Client: How does this 77-residue minibinder sit on its target, a YqeY-like protein?

Target sequence: MLIKQIKSDQEDARRAKAALTATLLTTLIGEAMMVAKNDQREAPTDDEVKEVIGRFVKGIRDTRAALEKAGTPADDPRLVTLEEERLVLVRYLPQQLTEAELTSIVTGILEADAKADMKSVMSALKGKYAGQYDGKLASTIVKKALGL

Starting design: PKITREELKEKLEKGIKKTEDEEEREEVKESFDENFDNLSDETFSEFQAVYEFKQLMGFSEEEIEERMVMTWMILIM

Modelled complex:
Amino acid sequence: MLIKQIKSDQEDARRAKAALTATLLTTLIGEAMMVAKNDQREAPTDDEVKEVIGRFVKGIRDTRAALEKAGTPADDPRLVTLEEERLVLVRYLPQQLTEAELTSIVTGILEADAKADMKSVMSALKGKYAGQYDGKLASTIVKKALGL
Amino acid sequence: PKITREELKEKLEKGIKKTEDEEEREEVKESFDENFDNLSDETFSEFQAVYEFKQLMGFSEEEIEERMVMTWMILIM
Repeated sequence: MLIKQIKSDQEDARRAKAALTATLLTTLIGEAMMVAKNDQREAPTDDEVKEVIGRFVKGIRDTRAALEKAGTPADDPRLVTLEEERLVLVRYLPQQLTEAELTSIVTGILEADAKADMKSVMSALKGKYAGQYDGKLASTIVKKALGL
Repeated sequence: PKITREELKEKLEKGIKKTEDEEEREEVKESFDENFDNLSDETFSEFQAVYEFKQLMGFSEEEIEERMVMTWMILIM
């Protein structure tokens, strides 16, 4: 269970005095446990934990964008901290496909099925690689491969 | 903004009072009464950082009150 792994990592981080990681994981555990508690369950599912992680990553991305728009230099401690937090969190998510890997997968689908269309290719990607790619990037790659 | 020890105390008191499960509320209340005034500076800093991150994520102060109780259970209990 992902929540058990994250709890173990939080304990390790506290023992190691790794304050950034310990605080981030404490906060994450708290939100994930609130999800289960609000549904009267003892523990969150792996999918629920991943959804919470996704919300954290989005919040970090939005805060970073706001600081950058305000002219904050790239070496500002706040921007450095936000990136470190993002890197900790994304390790718990499925590994993301590169643009090259995604392109290779799409090309392979088209070679195997001469009747493939936008719907069937996107469905095949979702069926096997859900959560491992940016949906907009995948749509763009598939459109280009189909000549649309 | 930086939460003070007094502000953290108030957040936890409000969160405990709002805890619906009677057993959980009583256990957290007992732990809080026993330990809050003796929190080390290090542990207090952990609560500050969690509070700041919750604000960054856009939680309202009311939502943070409940979450600070969960944080107490993780860090203290």

Consultant: The structures and outcomes here all come from computation, with nothing measured. The binder mainly uses helices 3 and 4. On helix 3, Ala49 and Val50 rest on target Thr23 and Thr26, while Phe53 meets target Leu24, Thr27, Phe56 and Glu85. On helix 4, Met70, Ile74 and Leu75 add nonpolar packing. Salt bridges reach target Arg14, Lys17, Glu31 and Lys37. Each trial is compared with the reference, the best design so far.

Client: What does E42R do in the first trial?

Consultant: The predicted effect is negative. Binder Glu42, on helix 3, forms a salt bridge with target Lys17. Arginine trades it for a hydrogen bond to the backbone of target Arg14, probably a poor exchange that puts positive charge beside two basic residues.

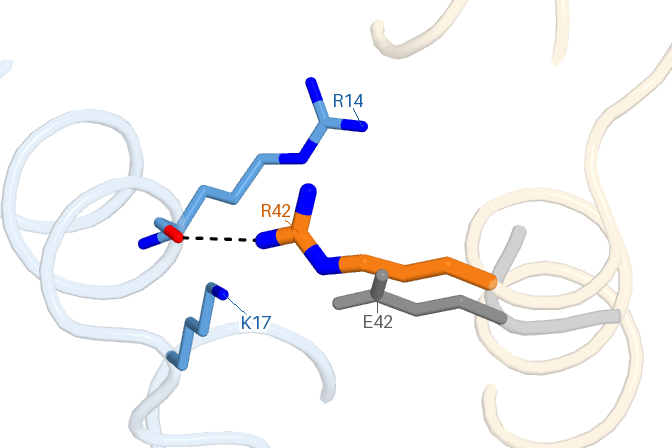
E42R beside target Arg14 and Lys17, with the old side chain gray, the new one orange and target residues blue. Dashes in these pictures mark polar contacts in a single prediction; some don't hold up in repeat predictions, and the text doesn't count them.

Client: And M73K?

Consultant: The modelled interface improves, making this the reference. Neither methionine nor lysine at this helix 4 position touches the target consistently. Elsewhere, the backbone of binder Leu75 gains a hydrogen bond to target Arg14, binder Lys54 loses one to the backbone of target Thr27, and binder Met57 leaves target Gly59. These shifts do not clearly explain the gain.

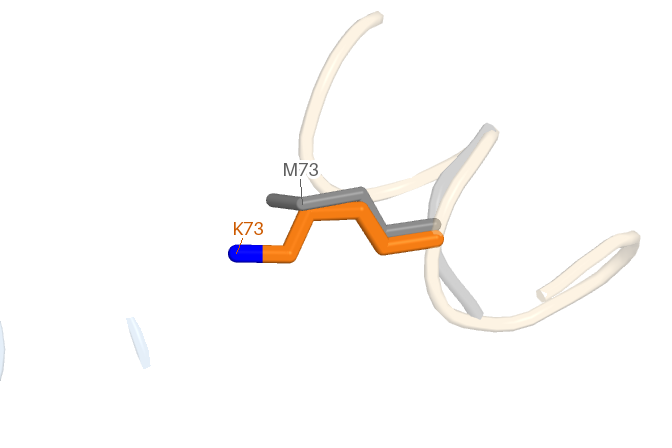
M73K, with no target residue near enough to draw.

Client: With Lys73 carried forward, how does E46P fare?

Consultant: The modelled interface deteriorates sharply. Binder Glu46, on helix 3, pairs with target Arg14, whereas proline only grazes target Thr23. Binder Leu75 also stops packing against Arg14, though binder Met57 regains target Gly59. The lost salt bridge is a likely cause, and proline may also strain the helix.

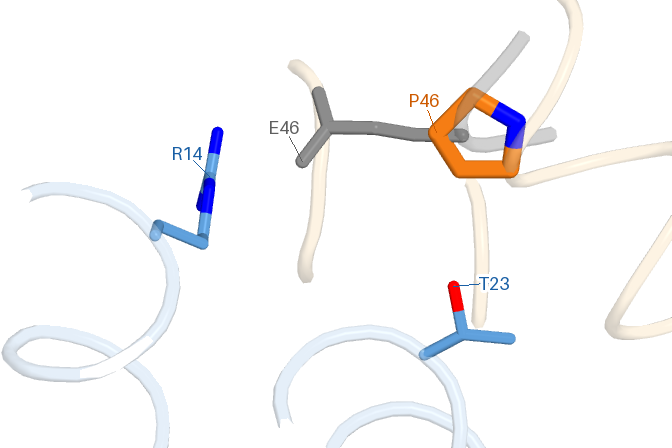
E46P with target Arg14 and Thr23.

Client: What about E24R, on helix 2?

Consultant: Its predicted effect is strongly negative. Binder Glu24 forms a salt bridge with target Lys37, and arginine switches to the target's Glu42. Binder Glu66 picks up Lys37, and binder Lys54 recovers its hydrogen bond to target Thr27. With so much compensation, the contacts leave the size of the setback unexplained.

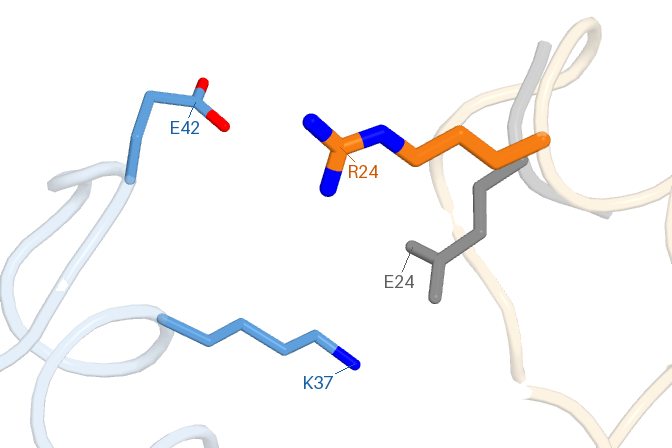
E24R with the target's Lys37 and Glu42.

Client: How does V50F turn out?

Consultant: The modelled interface deteriorates badly. Binder Val50 lies against target Thr26, but with phenylalanine the binder cannot be placed reliably. The ring is probably too bulky for this part of helix 3.

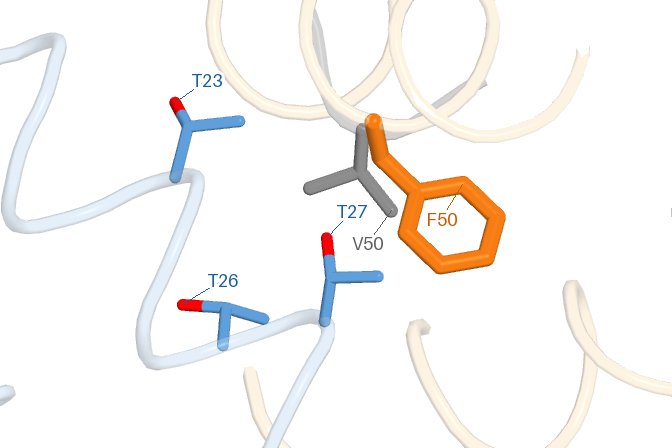
V50F with target Thr23, Thr26 and Thr27.

Client: What happens with E46T?

Consultant: The predicted effect is negative, and large. Threonine just brushes target Thr23 and has no charge to pair with target Arg14. Binder Glu42 also loses its bridge to target Lys17, and binder Leu75 its packing against Arg14. This suggests that proline's backbone constraint is not the whole story at this position.

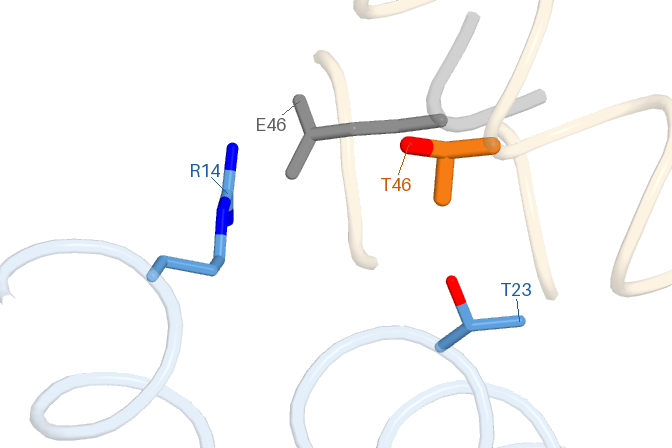
E46T with target Arg14 and Thr23.

Client: And the mutation I74K?

Consultant: It has a strongly negative predicted effect. Binder Ile74, on helix 4, makes a hydrophobic contact with target Ile29, and the lysine variant yields no dependable arrangement of the complex. Burying a charge against that nonpolar side chain is plausibly costly.

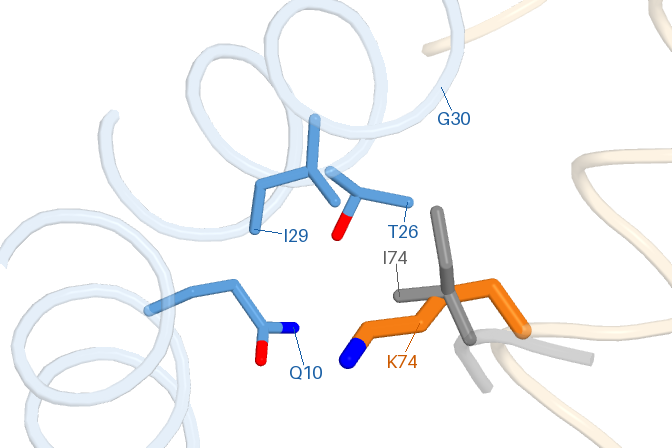
I74K with target Gln10, Thr26, Ile29 and Gly30.

Client: What does E46D give?

Consultant: The modelled interface deteriorates greatly. Aspartate keeps the charge but only skims target Arg14 and Thr23, forming no salt bridge. Binder Met57 regains target Gly59 without rescuing the design. Aspartate is one carbon shorter than glutamate, so reach seems to matter along with charge.

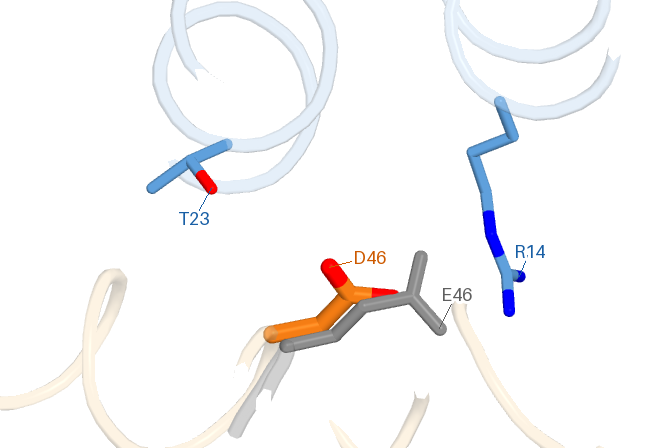
E46D with target Arg14 and Thr23.

Client: How about L75F?

Consultant: Here the predicted effect is heavily negative. Binder Leu75, near the end of helix 4, nestles against target Arg14 and Thr26, its backbone hydrogen bonding to Arg14. Phenylalanine leaves the binder's placement uncertain. Both residues are hydrophobic, so shape is the likely problem.

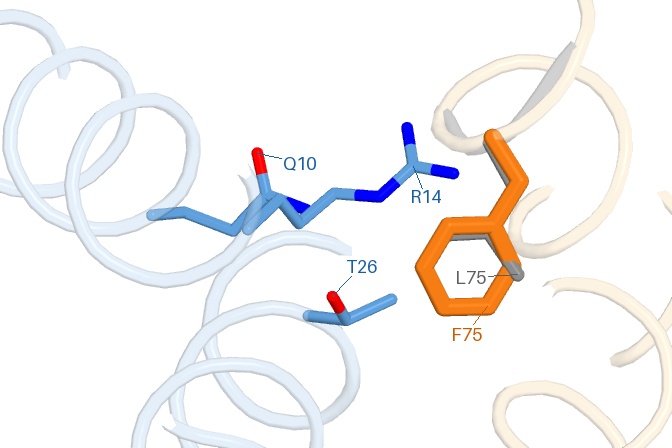
L75F with target Gln10, Arg14 and Thr26.

Client: What comes of F59N?

Consultant: The modelled interface deteriorates markedly. Binder Phe59, in the loop between helices 3 and 4, leans on target Glu31, which asparagine hardly reaches. The small amide probably cannot replace the ring's broad packing surface.

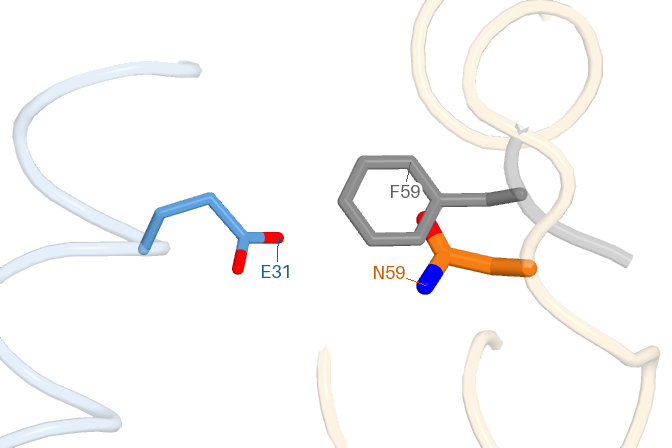
F59N with target Glu31.

Client: And L75Y?

Consultant: A large negative effect is predicted. Leucine's fit against target Arg14 and Thr26 gives way to a complex too uncertain to interpret. Tyrosine's hydroxyl apparently does not make a ring acceptable here.

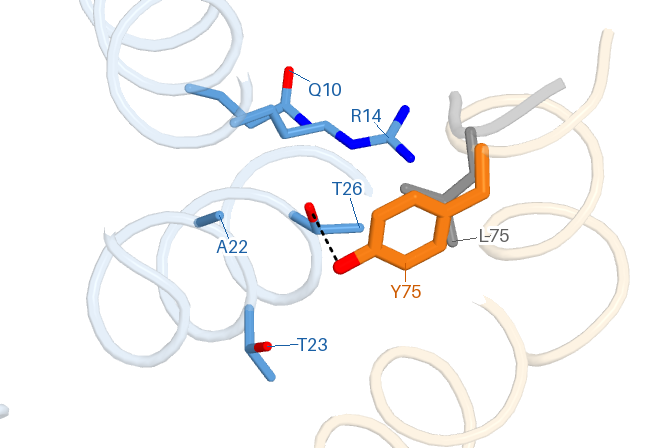
L75Y with target Gln10, Arg14, Ala22, Thr23 and Thr26.

Client: What does L75H do?

Consultant: The modelled interface again deteriorates severely. Histidine is smaller and more polar than phenylalanine, yet it too gives no trustworthy placement. The site by target Arg14 and Thr26 seems to prefer a branched aliphatic side chain to a flat ring.

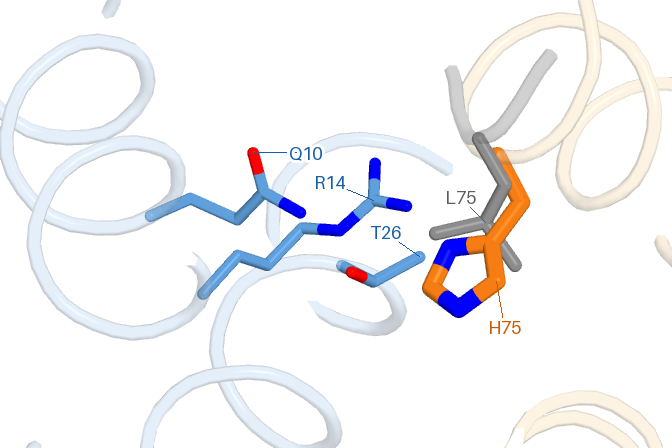
L75H with target Gln10, Arg14 and Thr26.

Client: How does F53M fare?

Consultant: The predicted effect is positive, and M73K/F53M becomes the reference. In the previous reference, binder Phe53 touches target Leu24, Thr27 and Phe56. Methionine keeps Leu24 and Thr27 but lets go of Phe56, while neighbouring binder Lys54 regains its hydrogen bond to the Thr27 backbone. A flexible nonpolar chain may let helix 3 settle more comfortably.

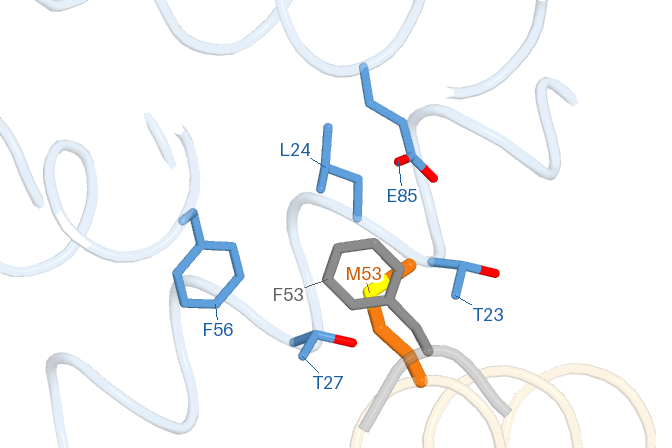
F53M with target Thr23, Leu24, Thr27, Phe56 and Glu85.

Client: On that reference, what does E42D do?

Consultant: The modelled interface is essentially unchanged, so the binder keeps Glu42. Aspartate preserves the salt bridge to target Lys17, though the packing against it goes, as does binder Lys54's hydrogen bond to target Thr27. Taken with E42R, this suggests that charge matters more than length here.

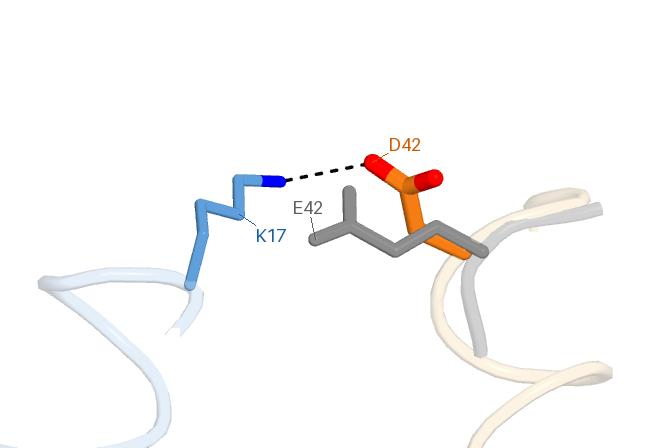
E42D with target Lys17.

Client: And E66F?

Consultant: The predicted effect is about neutral, and the reference stands. Glutamate and phenylalanine at this helix 4 position both lie against target Met34. The ring might suit methionine, but binder Met70 loses Met34 and binder Lys54 loses target Thr27, perhaps cancelling any benefit.

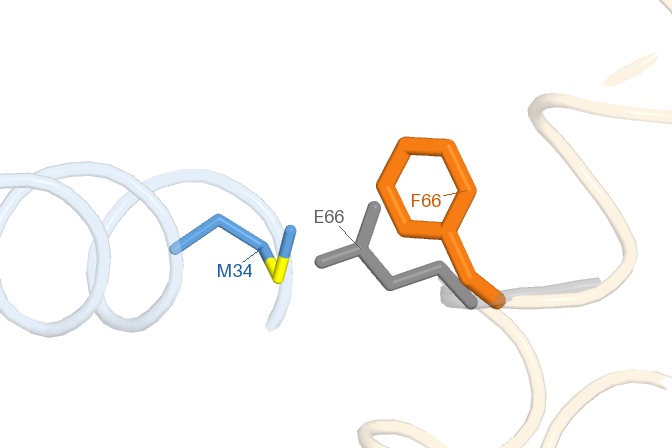
E66F with target Met34.

Client: What about T71N?

Consultant: The modelled interface deteriorates steeply. Binder Thr71, on helix 4, scarcely meets target Thr26, while asparagine hydrogen bonds to that residue's backbone. Binder Met53 gains target Phe56, and binder Leu56 gains target Gly59 and Ile60. However, binder Val50 comes off Thr26, binder Glu42 loses its bridge to target Lys17, and binder Lys54 loses its hydrogen bond to target Thr27. The new bond may come at the price of shifting helix 3.

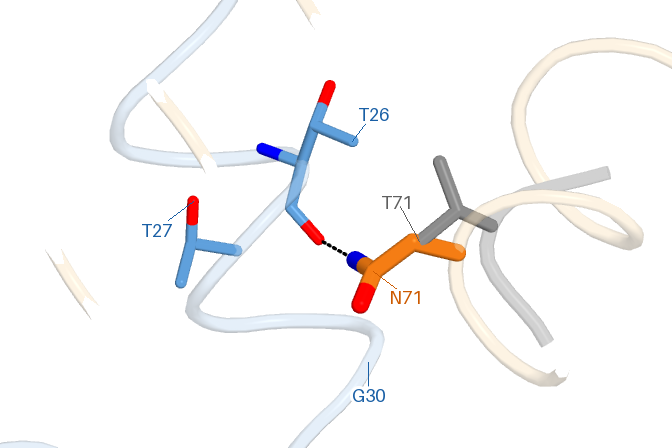
T71N with target Thr26, Thr27 and Gly30.

Client: Which design is best overall?

Consultant: The one carrying F53M/M73K. Its modelled interface improves greatly on the start and is predicted with confidence.

Final design: PKITREELKEKLEKGIKKTEDEEEREEVKESFDENFDNLSDETFSEFQAVYEMKQLMGFSEEEIEERMVMTWKILIM

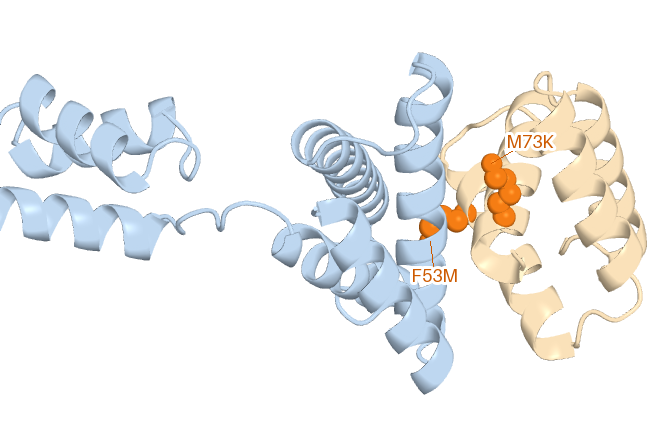
The whole final complex, with the target pale blue, the binder pale orange and the F53M/M73K side chains as orange spheres.

Client: So what does this target want from a binder?

Consultant: The predictions favor nonpolar side chains of moderate size along the target helix running through Thr23 to Met34. On the binder, that means Val50, Met53, Ile74 and Leu75, with Ala49 and Met70 also in contact but untested. They also favor the binder's Phe59 against target Glu31, beside the salt bridges from binder Lys54 and Arg67, and lysine at binder position 73 for reasons that remain unclear.

Acidic binder residues suit the target's basic ones: Glu46 for Arg14, Glu24 for Lys37, and either glutamate or aspartate at 42 for Lys17. Binder position 66 tolerates phenylalanine. The predictions argue against rings at binder positions 50 and 75, lysine at 74, charge reversal at 24 or 42, shorter side chains at 46, and asparagine at 59 or 71.